# Building an interface along a strand of a PEGA domain

A phenylalanine juts from a β-strand of our target, a PEGA domain-containing protein from Planctomycetota. Around it, a tryptophan and several isoleucines make an oily surface, and an arginine and an aspartate add charge nearby. The design facing this site is a 78-residue minibinder.

Target sequence: MFRKIFAGLMGVALATGIGMTTAQAYTVKPAKLWVTAIAIGTPIEGAEIKVGDNTCTTGKNGTCVFELKPGMYEISVHEHGGASAHTKVNLQEKDIRFISLDLGASALHPSGHH

Starting binder: SLTLKDIEAFLKEFRGVSKEVIRNLAADKGDPDRIDKFEYYNSKGKIYELDIPLKEIEEFEGSVNELIYEKLLEKKNQ

Modelled complex:
């Protein structure tokens, strides 16, 4: 069974105490990132926000929440009418960031539908 | 450059979401010494960046958006 082979490999490496050190397993405290897509003050529902490899579609509040390891990330927002924005952020351990990206008036949509 | 019109438009529409954000912050088991960073970008770039201690957010009687507005007024008057 392949599942047993994977578990055995990890267990064998750790059980022998030999220098299979992975610093990647350290408990680094994540950052929390709130990204809001707006069109000149109006939250955009249905926008797609990407942070690194993570993707989220906004609801009525225009906001997506991400929990991420520290690092440099590109934030991008695309809305279904074609407007977009992007920026870069450097996230530190335990950061709490609220980032609003204003896509401008071209991202406004007629009220009442969608 | 910072424009009051951009900030007023943001604060007008975001006011209701700010109450929901406060409730979500209270549900998070974050560091009690937490400082929250608020950033706003438009086509011209970064319009503002503010560091606000969580304690100050919780003690302020108005919305988070009202607190941000007061902070921006303080910076303008410098």

That phenylalanine is the target's F98. The binder lays its own strand, D36 to Y41, alongside target residues I96 to D102, pairing with them through backbone hydrogen bonds. Its first two helices reach the neighboring surface, including the target's W34, T36 and I38.

All structures here are predicted, and each change in binding is a model's judgment of the interface, with nothing measured in a lab. Each variant is compared with the reference, the best design up to that point.

## The paired strand and the helix beside it

The first substitution is K37H. The binder's K37 lies against target R97, while its backbone hydrogen bonds to I96 and F98. Computed binding goes down sharply. Histidine keeps the same partners, so the contacts do not explain the loss.

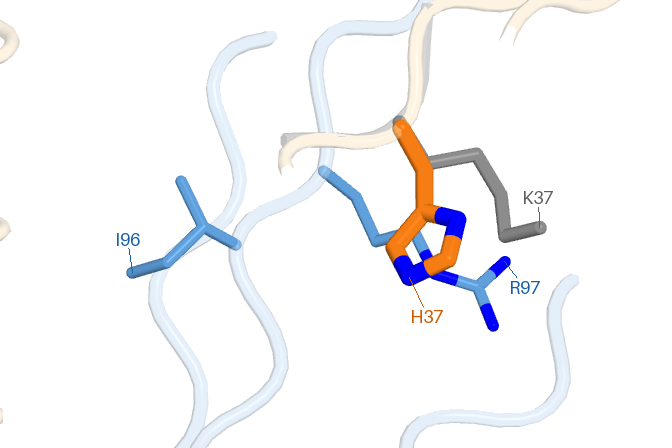
K37H near target I96 and R97, with the old side chain in gray, the new one in orange and target residues in blue. Here and below, any dashes link polar atoms that lie close in one sampled model; the description keeps to bonds found in a majority of the models.

E13A shortens a glutamate in the binder's first helix that touches G41, in a target loop. Computed binding goes up by a wide margin, and this variant becomes the reference. The alanine only grazes target W34, T36, I38 and S100, but its neighbors change partners. Binder F14 gains W34 and F98, and binder K12 takes over G41, while the binder's V21, D36 and Y40 lose touch with W34, I96 and S100, respectively. The smaller side chain probably lets the helix settle with F14 against the target's aromatic rings.

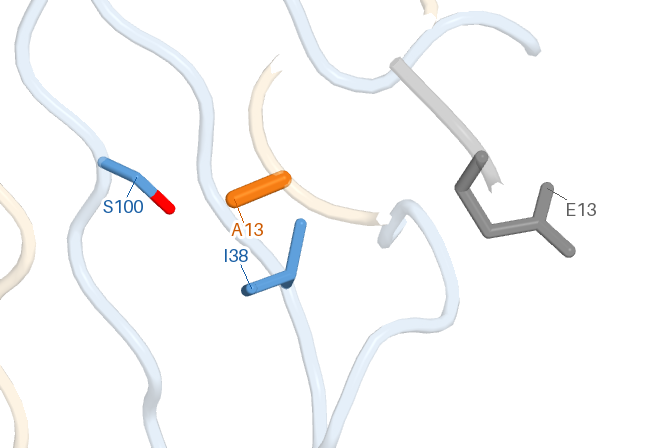
E13A beside target I38 and S100, with the old binder laid onto the new pose.

With A13 carried forward, F38V replaces a ring on the binder's strand that rests on target F98. The result is a large drop in computed binding. Valine still reaches F98, and binder D36 regains target I96. Although valine generally suits strands, it likely fills this space less well than phenylalanine.

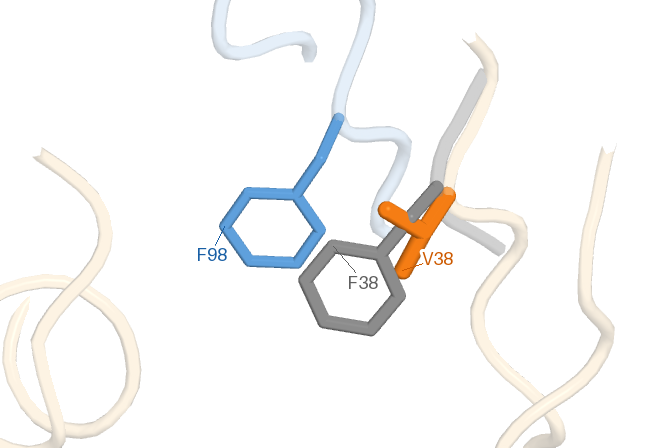
F38V next to target F98.

K37E reverses the charge of the binder lysine that lies along target R97 and shares a backbone hydrogen bond with F98. Computed binding goes down. Glutamate preserves those contacts and even adds a salt bridge to R97, leaving the cause unclear. Pairing opposite charges does not necessarily improve a design.

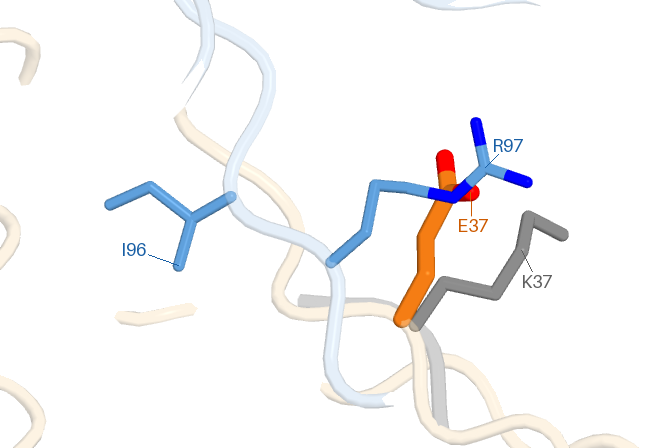
K37E with target I96 and R97.

## Around the target's aromatic rings

F14S puts a small polar residue in place of the binder phenylalanine that now contacts target W34, F98, I99 and S100. Computed binding falls steeply. Serine has no lasting contact with the target, and although binder V21 returns to W34 and D36 to I96, neither seems to make up for the buried ring.

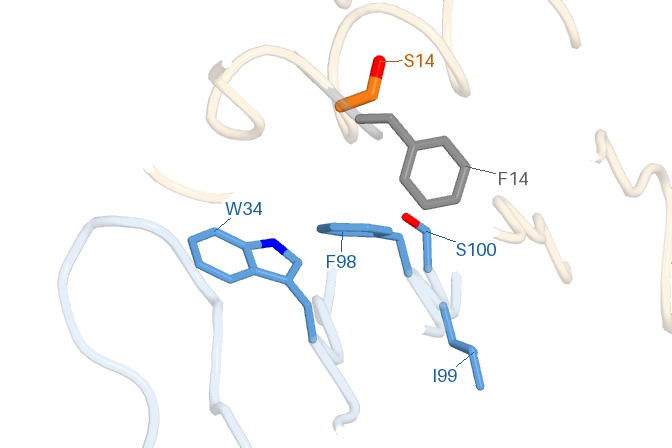
F14S among target W34, F98, I99 and S100.

In the loop after the binder's first helix, V17 touches target W34 and F98. The larger side chain of V17Y sends computed binding down. Tyrosine keeps F98 and hydrogen bonds to target T36, and new polar links join binder A13 to S100 and binder D31 to K94. However, binder F14 loses W34 and I99, and binder L25 loses I96. The added bulk may displace hydrophobic packing that is worth more than the new bonds.

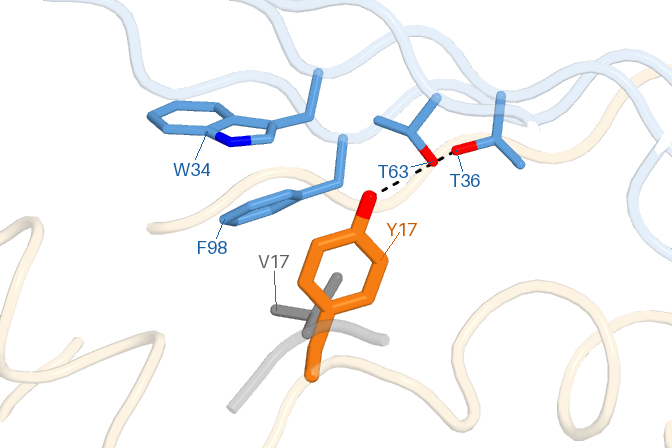
V17Y with target W34, T36, T63 and F98.

F14M offers a flexible hydrophobic chain in place of the binder ring that spans target W34, F98, I99 and S100. Computed binding goes down a long way. Methionine holds only F98, with binder V21 and D36 again picking up W34 and I96. Taken with serine, this suggests that the position needs the breadth of a ring as well as its oiliness.

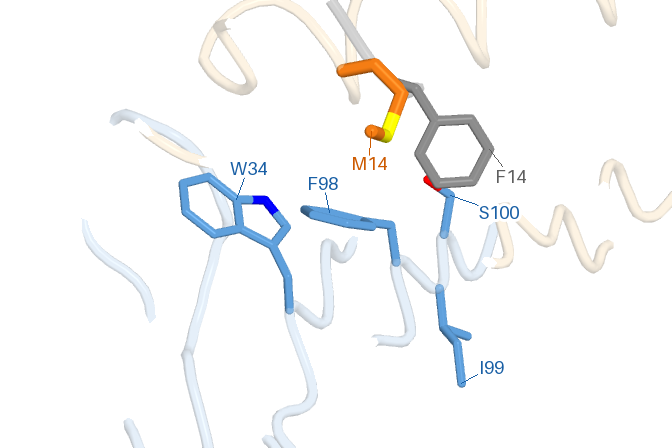
F14M among target W34, F98, I99 and S100.

## Where the strand pairing begins

K37I removes the binder's positive charge beside target R97 and introduces a branched hydrophobic side chain. Computed binding is essentially unchanged, so the reference keeps lysine. Isoleucine still touches R97, its backbone bonds to I96 as well as F98, and binder L25 gains target V65. The charge appears dispensable, though the contacts do not reveal why isoleucine is tolerated when histidine and glutamate are not.

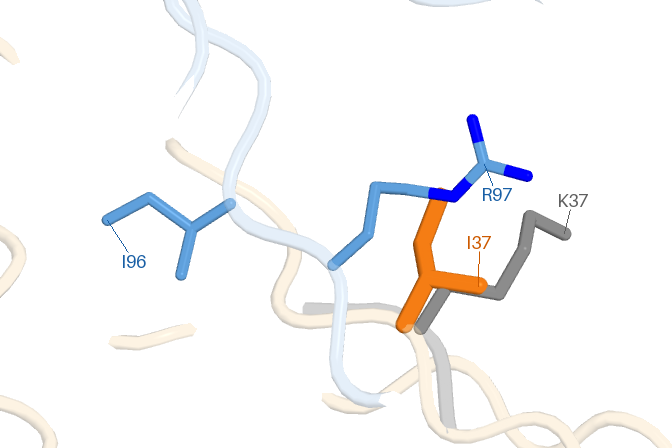
K37I with target I96 and R97.

R34L alters the loop leading into the binder's strand, where arginine leans on target I96. Computed binding drops heavily, and the model can no longer place the binder with confidence. Leucine might look like a natural partner for isoleucine, but arginine's length or charged tip may matter to this loop. Without a reliable structure, that remains a guess.

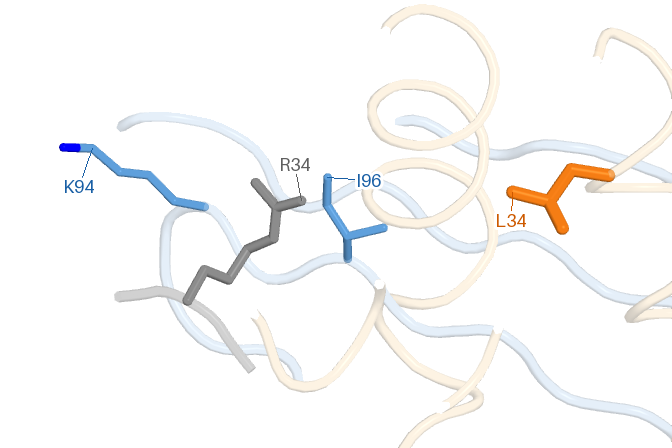
R34L near target K94 and I96, with the variant laid onto the earlier design's pose.

On the binder's second helix, L25 touches target I96 and F98 and makes a backbone hydrogen bond to K32. With L25R, computed binding goes down sharply. Arginine gives up those partners and lies against target W34, which loses binder F14. New contacts from binder A13, V21 and D36 do not rescue the variant. A charged group probably fits poorly on this oily surface and disturbs the ring next door.

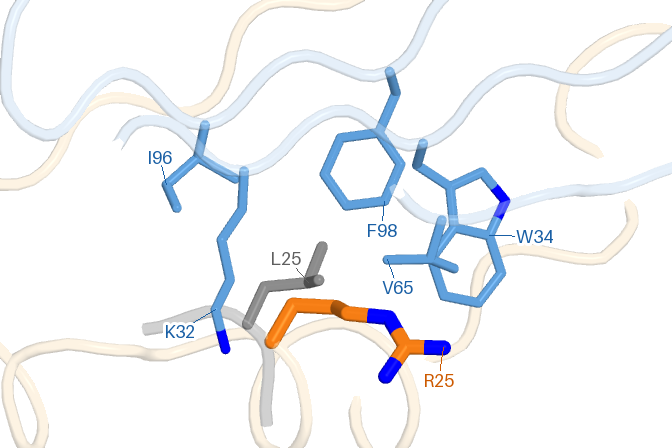
L25R with target K32, W34, V65, I96 and F98.

## The middle of the interface

F14G removes the whole binder side chain that contacts target W34, F98, I99 and S100. Computed binding falls far below that of the reference. Glycine finds no stable partner, and the binder shifts: its K12, L25 and Y41 lose target G41, I96 and L101, respectively, while its D36 and Y40 gain I96 and S100. The missing ring is again the likely cause, and glycine may also loosen the helix.

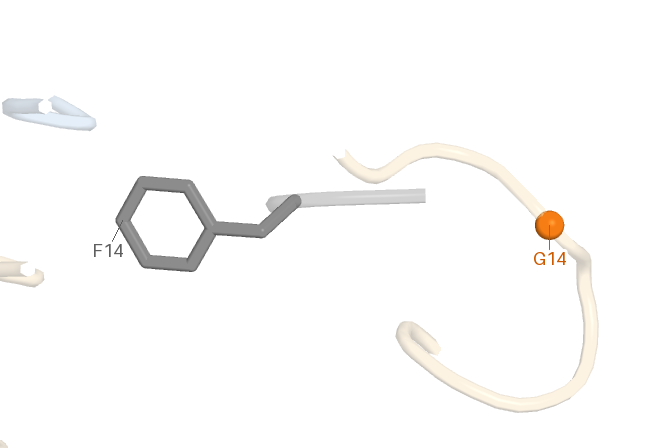
F14G, with the old binder laid onto the new pose and no target residue close enough to be drawn.

F38S trades the binder strand's ring against target F98 for a small hydroxyl-bearing side chain. Computed binding goes down steeply, and the binder's position becomes uncertain. As with valine, the likely problem is a poor fit to the space that phenylalanine fills, now with added polarity.

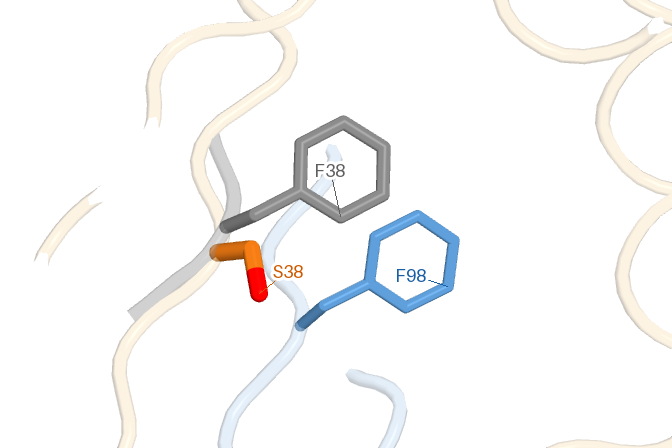
F38S next to target F98.

Binder E39 forms a salt bridge with target R97, touches I99, and pairs its backbone with F98 and S100. Under E39L, computed binding holds about level, and the reference stays as it is. Leucine loses the salt bridge but retains the backbone bonds and the contact with I99. Either the charge pair contributes little, or leucine's hydrophobic surface compensates for it.

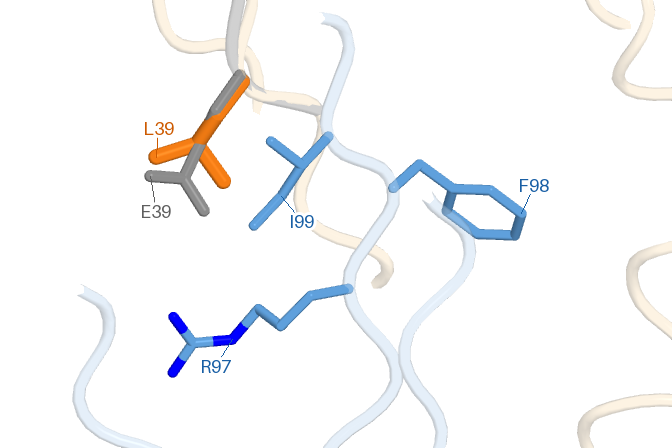
E39L with target R97, F98 and I99.

E39D keeps the binder's negative charge by target R97 but shortens the side chain that touches I99. Computed binding goes down. The salt bridge and backbone bonds survive, while the I99 contact disappears. Set beside leucine, this suggests that packing matters more than charge at this position in the current reference.

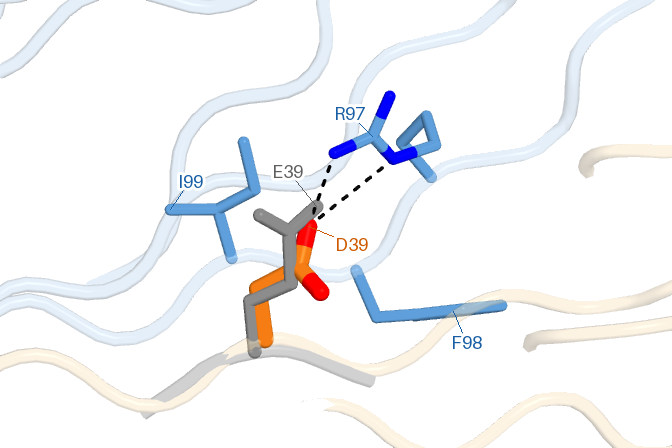
E39D with target R97, F98 and I99.

F38W enlarges the binder ring that meets target F98. A large fall in computed binding follows. Tryptophan still touches F98, so the contacts offer no clear explanation. Since smaller and larger replacements both fare badly, the space may be closely matched to phenylalanine's shape.

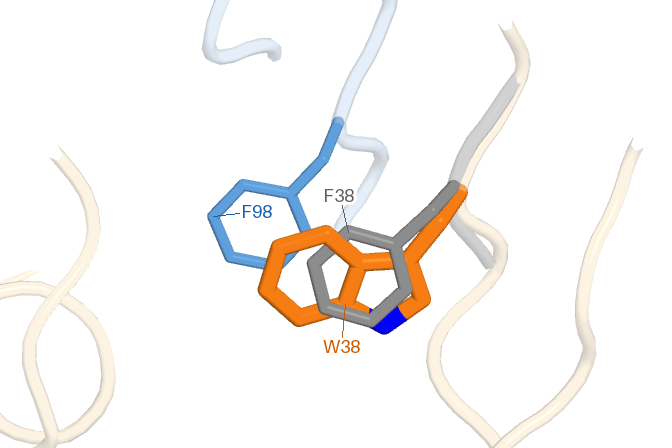
F38W next to target F98.

## Along the strand toward target D102

Binder Y40 lies against target D102 and hydrogen bonds to it. Y40Q offers a different hydrogen-bonding group with no ring. Computed binding drops sharply, and no dependable arrangement of the complex emerges. The rigid ring may be needed to position the hydroxyl or to support the binder's own fold.

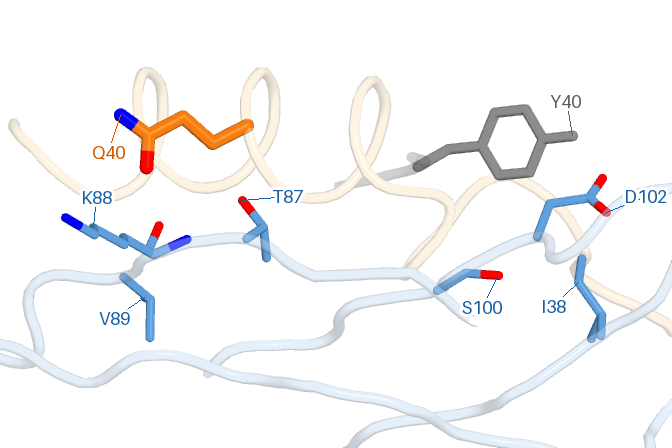
Y40Q near target I38, T87, K88, V89, S100 and D102, with the variant laid onto the earlier design's pose.

Y41V trims the next binder residue, which touches target T87, I99 and L101 and pairs its backbone with S100 and D102. Computed binding goes up, making this variant the reference. Valine keeps all of these but I99. Binder E39 exchanges its own I99 contact for a hydrogen bond to T87, binder A13 gains a backbone hydrogen bond to S100, and binder L25 reaches V65. A compact, strand-favoring residue may let the two proteins sit together more snugly.

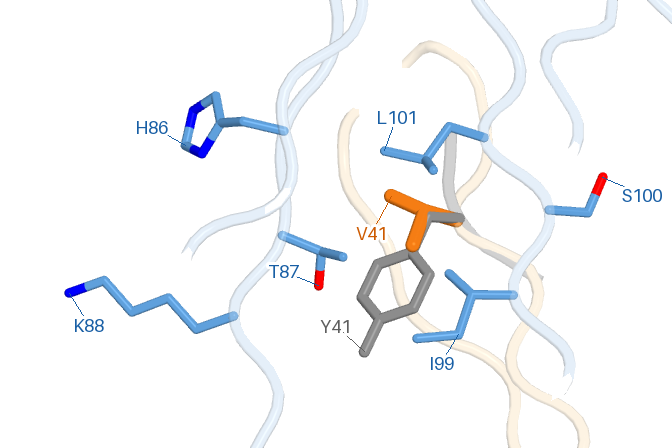
Y41V with target H86, T87, K88, I99, S100 and L101.

With V41 in place, E39D shortens a binder glutamate that now hydrogen bonds to target T87, alongside its backbone pairing with F98 and S100. Computed binding stays about the same, and glutamate remains in the reference. Aspartate keeps the pairing and loses T87, but forms a salt bridge with R97 and touches I99. That I99 contact, absent when aspartate sits near Y41, may explain why the same substitution is tolerated here.

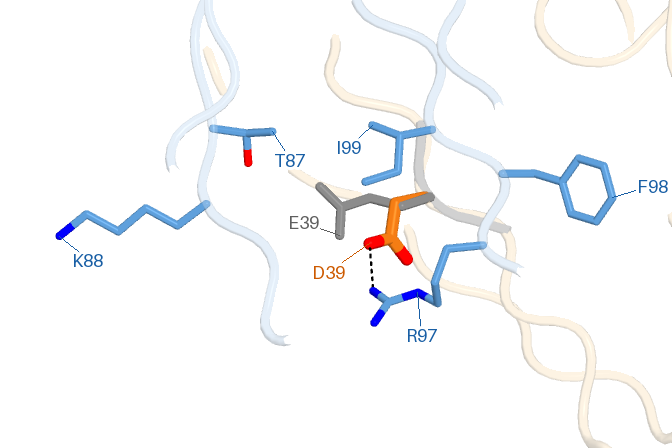
E39D with target T87, K88, R97, F98 and I99.

## The whole interface

The best design overall carries E13A and Y41V. Its computed binding is far above that of the start, and its interface is predicted with confidence.

Final binder: SLTLKDIEAFLKAFRGVSKEVIRNLAADKGDPDRIDKFEYVNSKGKIYELDIPLKEIEEFEGSVNELIYEKLLEKKNQ

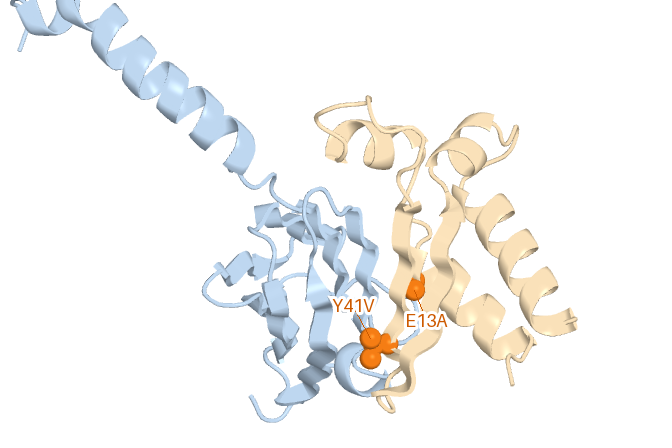
The final complex, with the target in pale blue, the binder in pale orange and the side chains changed by E13A and Y41V as orange spheres.

The predictions favor a binder that pairs a strand with the target's backbone from F98 to D102 and covers the surface around W34 and F98 with closely fitting hydrophobic side chains. On the binder, that means phenylalanine at 14 and 38, leucine at 25 and a compact valine at 17. A small alanine at 13 appears to help F14 into place, and valine is preferred to tyrosine at 41. The predictions also favor keeping the binder's R34 against target I96 and its Y40 against D102, though the reasons are less certain.

Binder positions 37 and 39 allow some freedom, accepting isoleucine and leucine, respectively, with their backbone pairing intact. Histidine and glutamate are disfavored at 37, and the effect of aspartate at 39 depends on its neighbors. The changes to avoid are shrinking F14, resizing F38, crowding position 17 and putting arginine at 25. Against this target, the predictions favor preserving hydrophobic fit over adding a salt bridge or hydrogen bond.